The target was acyl carrier protein, the small helical protein that carries growing acyl chains during fatty acid synthesis. The site was a largely helical surface with exposed hydrophobic side chains and polar loops along its edges.

Target sequence: MRHEWGQQPVIPVAGSRRKHGPADFTFAWRCTVDVYERVKRIIVDQLGVDEAKVTPEARFRQDLEADSLDLVELIMAFEEEFGGEISDEDAQKITSVGEAVNYLQSHMKE

Starting antibody Fv: VH: EVHLVESGGALVKPGGSLKLSCAASGFTISLAFNSWVRQTPDKRLEWVATIMPFGNSKYYPDSVKGQFTISRDNAKNTLYLQMSSLKSEDTAMYYCSIKGIDFKMYWGQGTSVTVSS VL: DVLMTQTPLSLPVSLGDQASISCKSSQSLLDDDDDDELEWYLQKPGQSPKLLVYKVSVLYSGVPDRFSGSGSGTDFTLKISRVEAEDLGTYYCFQAVRNNAAFGGGTKLEIK

A model of the two together, with the target as the first chain:
């Protein structure tokens, strides 16, 4: 099942070089850090939790004390920030900050 | 306190196989970039593999692609390097390293691999 | 593949001297606004490498301010304003911006 994110083709501008090659894991690292920081900002804004609690291993319900309404609102905020839609099936699989980062990072690359 | 302990280095014959381990404590390695770096006898450093945080994307230089496989067991908090078709050029001290998305970086002490007849 | 060339290969110094180590890449590491993936490592005898500088010029935690990194594009420099005994060892530059991650060949900082 393909994701319905608002994807745009990545087309090199005339006269510009492609930024990254197959072994460019520093680009992958920067993308991961960027996604994590954006996810963390959303969580802090929506849940009002201490930024220090928003670690990659933190679970939304158990560690950040999110209720079901909070989770719906988080998913909607993620959709708005990163573009696209997260299916209900996929949303149920996103139970921790790290799982959110992993999901969002993977779908940005399509 | 973070500790990385490599093991599995040995003397092996050309064409042989070996699996290195890096056991981590004090840090959840799936949240960081995990790498293997080797140092050859002439003291040159060479990156040989990386596995991404949060997922299973893996990267290798052309020199070892198809020969080495990096993997991670999150339940054991352990990084692996499977090496096959070993050659004398693979003789080196093998280090594991982790770099967090918060820029924290850790190295193990290394494990020695010698490929000789 | 990107080649990283360090000079000198050996840098004999007296304690208190300034030291300067050059690292040149075969391709530009400057990618629009982003030259922040050039790193410097120090390996002391009998130890694993340790990060000194990342993003060209940012000192890693606990690194003394006598160290400074600079450069852009293909040319990068690590400077030590006053060499101390704890600074002796082999210095490596490292990049992972282009197709392949690569270390420089190393520069051994040693006493005259």
């Amino acid at each position: 099942m393909r994701h319905e994110w608002g994807q745009q083709p990545v087309i090199p501008v005339a006269g510009s070089r492609r930024k990254h090659g197959p072994a460019d894991f520093t680009f992958a690292w920067r993308c991961t850090v960027d996604v994590y920081e954006r996810v963390k900002r959303i969580i802090v804004d929506q849940l009002g939790v201490d930024e220090a609690k928003v670690t990659p291993e933190a679970r939304f319900r158990q560690d950040l004390e999110a209720d079901s309404l909070d989770l719906v609102e988080l998913i909607m905020a993620f959709e708005e920030e990163f573009g696209g839609e997260i299916s209900d099936e996929d949303a149920q699989k996103i139970t921790s900050v790290g799982e959110a980062v992993n999901y969002l990072q993977s779908h940005m690359k399509e | 306190e973070v500790h990385l302990v490599e093991s599995g280095g040995a003397l092996v014959k050309p064409g042989g196989s070996l699996k290195l381990s890096c056991a981590a404590s004090g840090f959840t390695i799936s949240l960081a970039f995990n790498s293997w770096v080797r140092q050859t006898p002439d003291k040159r450093l060479e990156w040989v593999a990386t596995i991404m945080p949060f997922g299973n994307s893996k990267y290798y230089p052309d020199s070892v692609k198809g020969q080495f496989t990096i993997s991670r067991d999150n339940a054991k908090n352990t990084l692996y390097l499977q090496m096959s078709s070993l050659k004398s050029e693979d003789t080196a001290m093998y280090y594991c390293s982790i770099k967090g998305i918060d820029f924290k970086m850790y190295w193990g002490q290394g494990t020695s691999v010698t490929v000789s007849s | 593949d990107v080649l990283m060339t360090q000079t000198p290969l050996s840098l004999p110094v007296s304690l208190g001297d300034q030291a300067s180590i050059s690292c040149k890449s075969s391709q530009s590491l400057l990618d629009d606004d982003d030259d922040d993936e050039l790193e410097w490592y120090l390996q002391k005898p009998g130890q694993s490498p340790k990060l000194l500088v990342y993003k060209v010029s940012v000192l890693y935690s606990g690194v003394p301010d006598r160290f400074s990194g600079s450069g852009s594009g293909t040319d990068f420099t690590l400077k030590i304003s006053r060499v101390e005994a704890e600074d002796l060892g082999t210095y490596y530059c490292f990049q992972a911006v282009r197709n392949n991650a690569a270390f420089g060949g190393g520069t051994k900082l040693e006493i005259k």

All structures and binding effects here were computed, and none was measured. Numbering runs sequentially along each chain rather than following an antibody scheme.

In the starting model, heavy W47, T50, M52 and Y59 and light A96 and A101 surrounded target F25. Heavy F33 and F103 met target W29, while heavy F54 lay across target T32, P56, G98, V101 and N102. Acidic residues in light CDR1 paired with target K19 and R30.

The first round made heavy L31→F in CDR1, which was predicted to strengthen binding greatly. The leucine had rested on target P56 and E57, and the phenylalanine kept both and reached G98. Heavy T28 also gained a backbone hydrogen bond to target E57, and heavy I101 met target V101. A flat ring plausibly suited a surface made of proline and glycine. This design became the current lead.

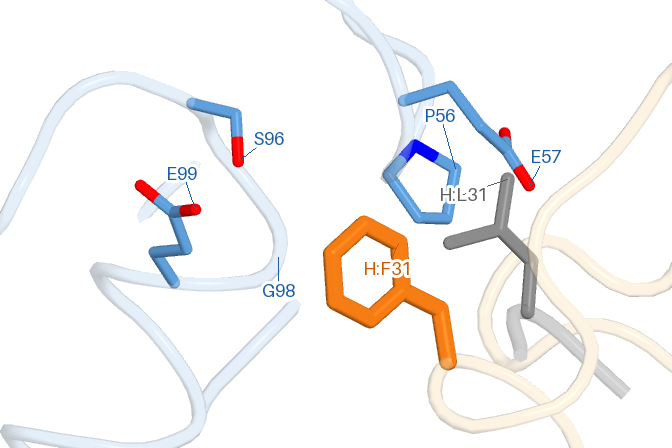
Heavy L31→F beside target P56, E57 and G98, with the old side chain gray, the new one orange and target residues blue. Dashes in these pictures mark polar contacts in a single prediction; a bond that most other predictions lack is treated as absent in the text.

Round two paired heavy F31→M with light N99→I, and the computed verdict was strongly detrimental. The ring had covered target P56, E57 and G98, while the CDR3 asparagine had only grazed target F25. The variant could not be placed reliably on the target, so there were no new contacts to interpret, and neither replacement could be singled out.

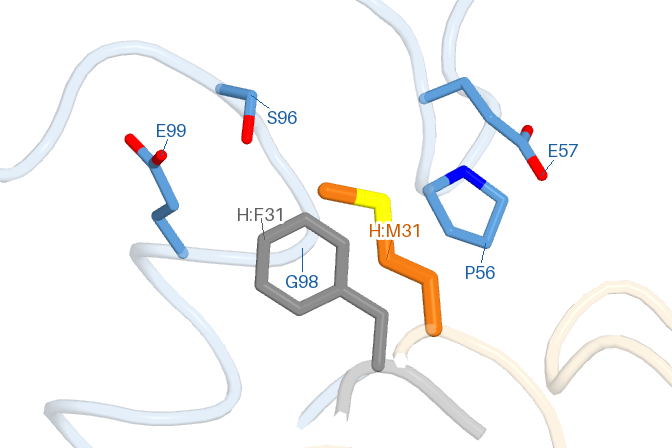
Heavy F31→M near target P56, E57 and G98.

With heavy F33→M and light D31→E, both in CDR1, the binder was expected to bind more tightly. The methionine retained target W29 and added F25, perhaps because its flexible chain could fit against both rings. Light 31 had no stable contact before or after, although light E37 recovered a salt bridge to target R30. The methionine offered the more direct explanation, but was not tested alone. Both replacements entered the current lead.

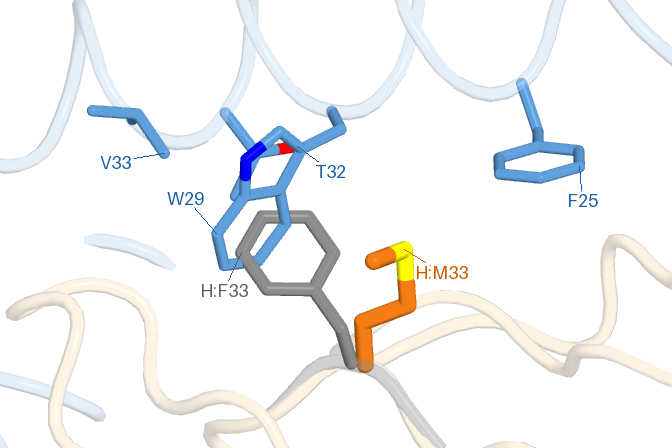
Heavy F33→M with target F25 and W29.

For heavy D102→L with light D35→Y, the expectation was much weaker binding. In heavy CDR3, the leucine kept the aspartate's contacts with target Y36 and P56 and added T55, while light 35 lost its faint touch on target R30. Heavy T28, I101 and F103 let go of target E57, V101 and W29, respectively. Those losses may have outweighed the extra hydrophobic contact, and the pair was dropped.

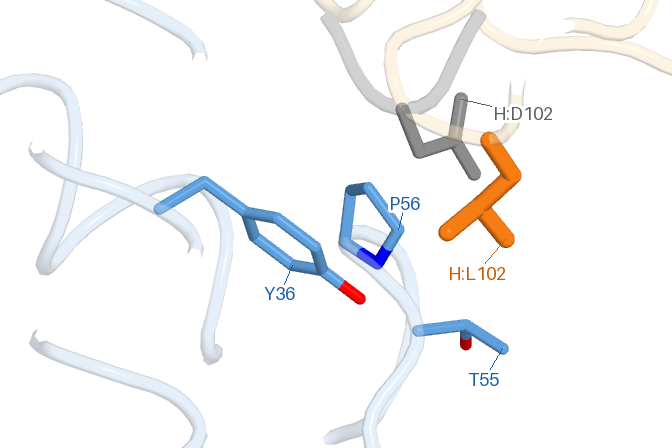
Heavy D102→L with target Y36, T55 and P56.

The mutant carrying heavy F54→G and heavy I101→M was predicted to bind about as avidly as the current lead. Removing the CDR2 ring gave up packing on target T32, G98, V101 and N102, leaving a backbone hydrogen bond to N102. The CDR3 methionine kept the isoleucine's partners, target W29, Y36, P56 and V101, and picked up T32. Heavy S30 also bonded to target N102 through backbone. Gains and losses may have cancelled, and neither replacement was kept.

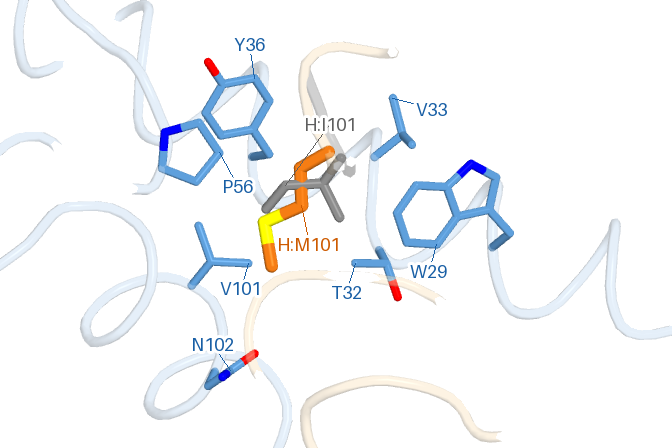
Heavy I101→M among target W29, T32, Y36, P56 and V101.

For heavy I101→T with heavy K104→R, the predicted effect on affinity was severely detrimental. The threonine touched target W29, V33 and Y36 but no longer P56 or V101, and the arginine lost the lysine's glancing contact with target T55. Heavy D102 also left target Y36 and P56. A small polar residue probably underfilled this hydrophobic patch, though the arginine may have shared the blame.

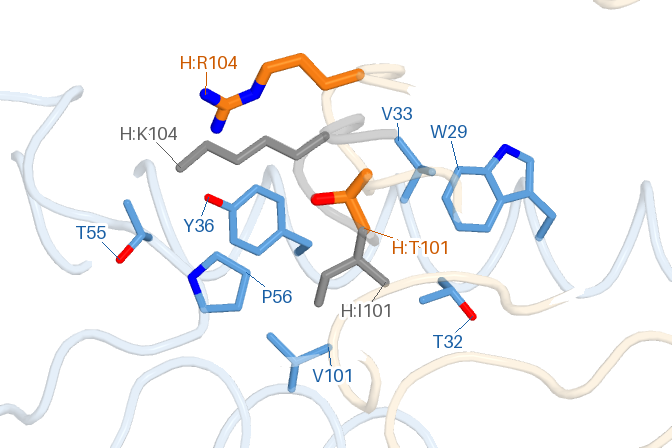
Heavy I101→T and K104→R near target W29, Y36, T55, P56 and V101.

In round seven, heavy M33→I was predicted to weaken binding. Like the original phenylalanine, isoleucine touched target W29 but missed F25. This single replacement supported the idea that methionine's long, unbranched chain was useful for spanning the two rings, and the methionine stayed.

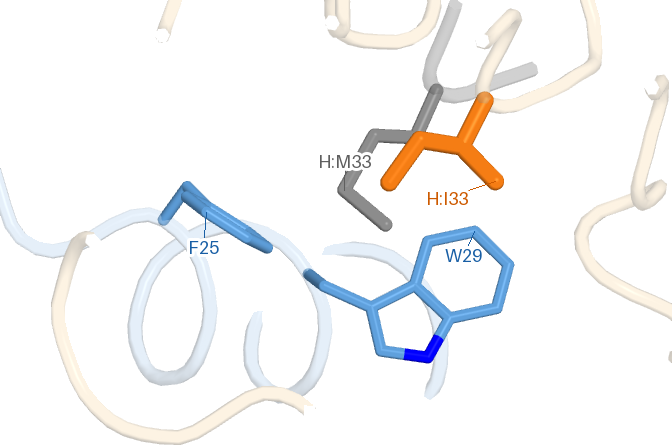
Heavy M33→I with target F25 and W29.

Heavy F54→L came next, and the computed verdict was heavily detrimental. The leucine left target T32, G98 and V101, touching only N102 and S106, and heavy F103 lost target W29. Hydrophobicity alone was evidently not enough. Since glycine had been tolerated alongside heavy M101, leucine may have forfeited the ring's coverage without allowing the close backbone approach open to glycine.

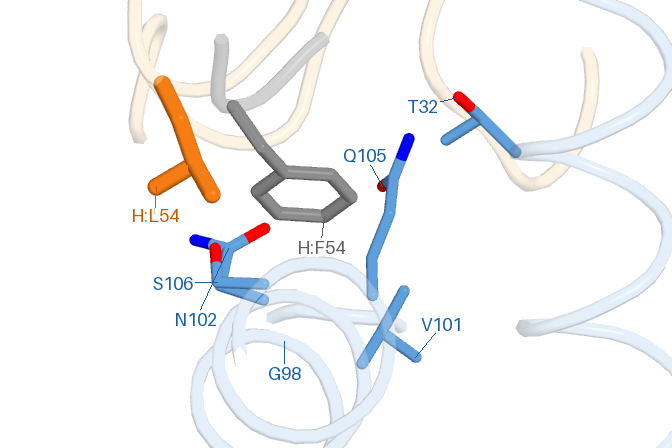
Heavy F54→L near target T32, G98, V101, N102 and S106.

With heavy F54→P, heavy D102→Y and light D32→T, the binder was expected to bind far less tightly. The proline traded the ring's contacts for target Q105, and the tyrosine left target Y36 and P56 to hydrogen-bond with target E37 and K40. Light 32 had no lasting contact in either form. The binder shifted, taking heavy T28 and F31 off target E57. The new bonds apparently did not repay that rearrangement, and the current lead stood.

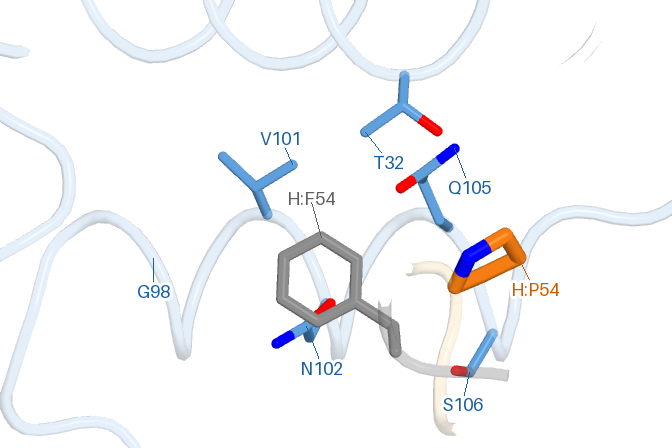
Heavy F54→P near target T32, V101, N102 and Q105.

For heavy G100→W, light D33→S and light N100→Y together, the expectation was substantially weaker binding. The glycine had skimmed target W29, whereas the tryptophan lay on target P56 and E57, and heavy F103 lost W29. Light 33 exchanged faint contacts with target S16, H20 and R30 for one with G15, and the new tyrosine just brushed target F25. The tryptophan may have distorted heavy CDR3, but its effect could not be separated from the others.

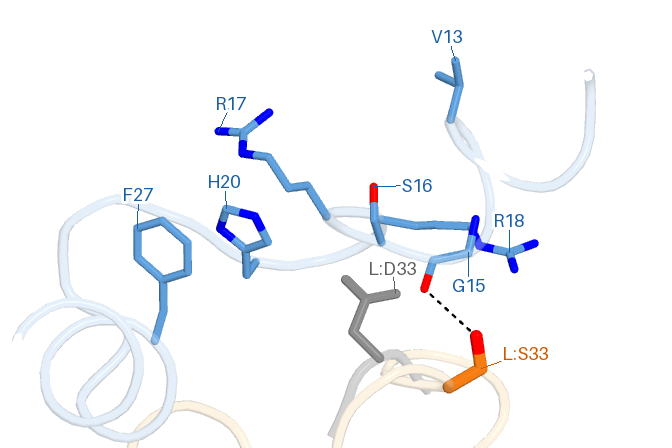
Light D33→S near target G15, S16 and H20.

The mutant combining heavy M52→I, light D35→N and light R98→G was predicted to bind more avidly than the current lead. In light CDR3, the arginine had scarcely reached target D24, whereas the glycine hydrogen-bonded to target T26, including backbone to backbone. Neighbouring light N99 settled onto target D24. Elsewhere contact thinned: heavy 52 left target A28 and W29 and merely grazed F25, light N35 had no steady partner, and light E37 lost its bridge to target R30. Glycine plausibly let the loop approach more closely, though it was not tested alone. All three were carried into the current lead.

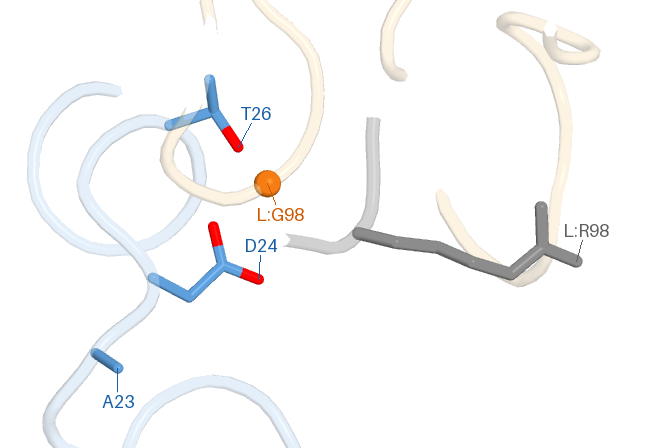
Light R98→G with target A23, D24 and T26.

For light A96→I, essentially no effect on affinity was expected. The larger CDR3 side chain kept target F25 and added T26, light E37 regained target R30, and heavy F27 met target E57. The contacts did not explain why these additions brought no benefit, and the alanine was retained.

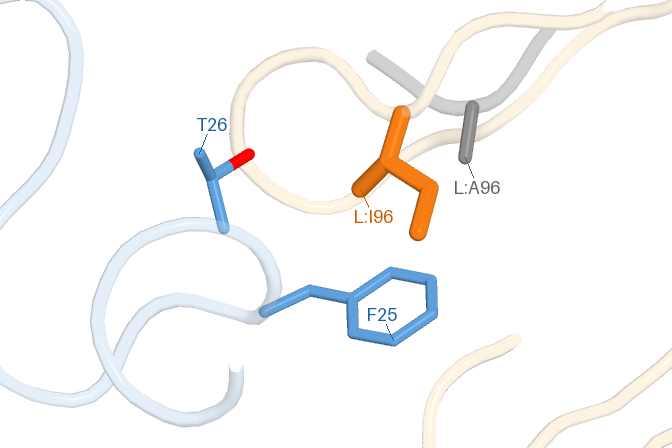
Light A96→I with target F25 and T26.

In round thirteen, light N35→W, G98→L and N99→Y together were predicted to weaken binding. The tryptophan found target R30, but the leucine lost the glycine's hydrogen bonds to target T26. The tyrosine abandoned the asparagine's hold on target D24 and the F25 backbone, lying instead on G21 and P22 with a backbone bond to A23. The binder shifted, suggesting that the bulkier loop could not keep its close fit.

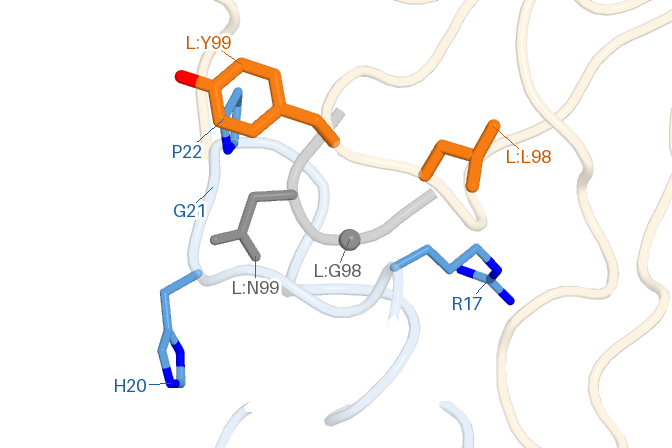
Light N99→Y and G98→L near target H20, G21 and P22, with the old binder laid onto the new pose.

The reversion heavy F31→L received a detrimental computed verdict. Here leucine touched target P56, E57 and G98, just as the ring had, and heavy F27 and T28 even gained contact with E57. The list of partners therefore did not explain the loss. The result agreed with round one, however, suggesting that the ring covered this surface better, and it stayed.

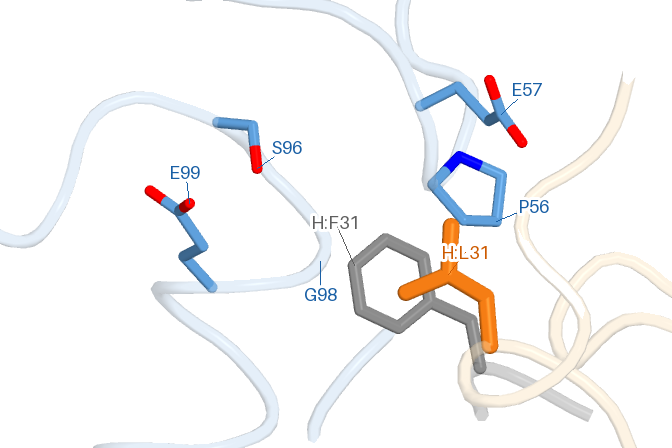
Heavy F31→L with target P56, E57 and G98.

With heavy T28→N and heavy I101→F, the binder was expected to bind less tightly. The CDR1 asparagine preserved the backbone bond to target E57. The phenylalanine kept the isoleucine's partners and added target T32 and N102, but the pose moved: heavy F54 lost target T32 and G98, and heavy P53 lost target W29. The new ring seemed to gain ground at its neighbours' expense, and the pair was set aside.

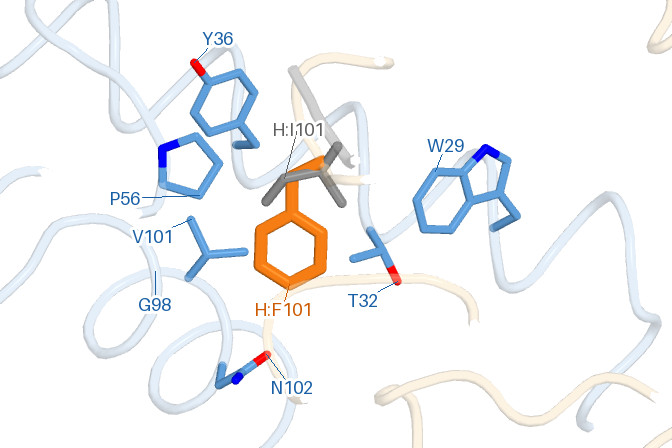
Heavy I101→F among target W29, T32, Y36, V101 and N102.

For heavy I101→Y alone, the expectation was weaker binding than the current lead's. The tyrosine added target T32 and a hydrogen bond to N102, yet the binder shifted and heavy F54 came off target T32, G98 and V101. With no second replacement involved, this strengthened the inference that a ring at heavy 101 competed with heavy F54 for the same surface.

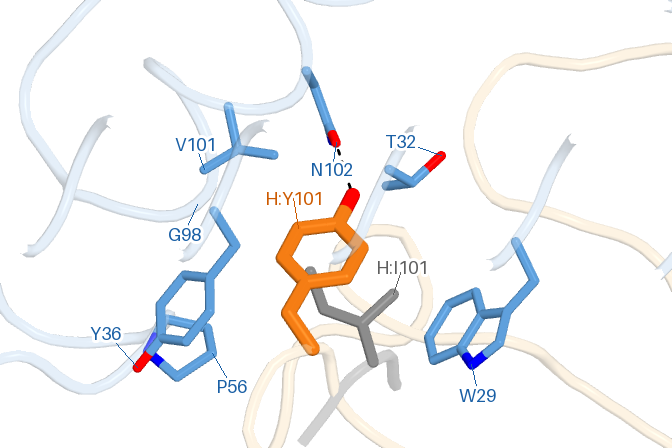
Heavy I101→Y among target W29, T32, Y36, V101 and N102.

The mutant with heavy T50→N and heavy D102→P was predicted to bind much less avidly. The CDR2 asparagine sat more firmly on target F25 than the threonine had, but the proline kept only target Y36, losing P56. Heavy I101 slid from target P56 and V101 toward T32 and V33, and heavy F103 lost target W29. Proline may have reshaped CDR3, although the asparagine could also have contributed.

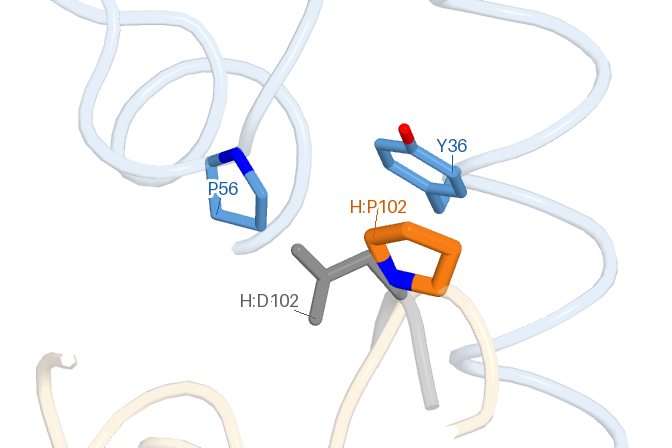
Heavy D102→P with target Y36 and P56.

The best design overall came from round eleven, with a confidently modelled interface and predicted binding far stronger than the start's. It carried heavy L31→F, F33→M and M52→I, and light D31→E, D35→N and R98→G.

Final design: VH: EVHLVESGGALVKPGGSLKLSCAASGFTISFAMNSWVRQTPDKRLEWVATIIPFGNSKYYPDSVKGQFTISRDNAKNTLYLQMSSLKSEDTAMYYCSIKGIDFKMYWGQGTSVTVSS VL: DVLMTQTPLSLPVSLGDQASISCKSSQSLLEDDDNDELEWYLQKPGQSPKLLVYKVSVLYSGVPDRFSGSGSGTDFTLKISRVEAEDLGTYYCFQAVGNNAAFGGGTKLEIK

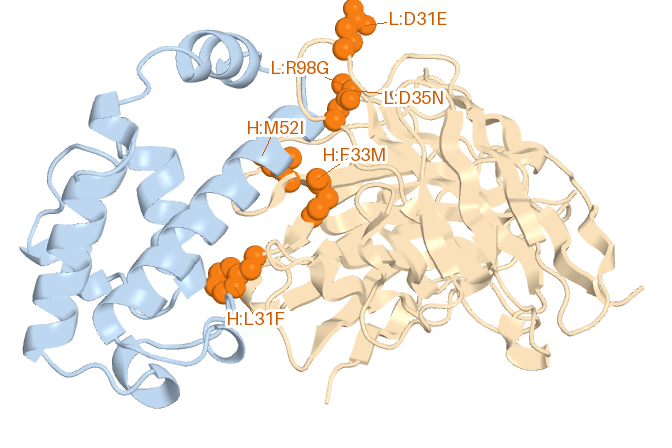
The whole final complex, with the target pale blue, the binder pale orange and side chains that differ from the start as orange spheres.

Taken together, the predictions favored close-fitting hydrophobic cover of the target, with backbone hydrogen bonds at the edges. They preferred phenylalanine at heavy 31 over target P56, E57 and G98, and methionine at heavy 33 across target F25 and W29, rings also held by heavy W47, Y59 and F103. Heavy 101 suited a medium-sized, nonaromatic hydrophobic residue against target W29, Y36, P56 and V101, beside phenylalanine at heavy 54. Methionine at 101 with glycine at 54 was a comparable alternative. In light CDR3, the favored arrangement was G98 and N99 bonding to the backbone of target T26 and F25.

The predictions disfavored leucine at heavy 31 or 54, isoleucine at heavy 33 and rings at heavy 101. Variants that replaced heavy D102, put threonine at heavy 101 or tryptophan at heavy 100, or enlarged light 98 and 99 also fared worse, though always with other replacements present. The salt bridge to target R30 appeared dispensable, and added contacts tended not to help when they displaced the existing packing.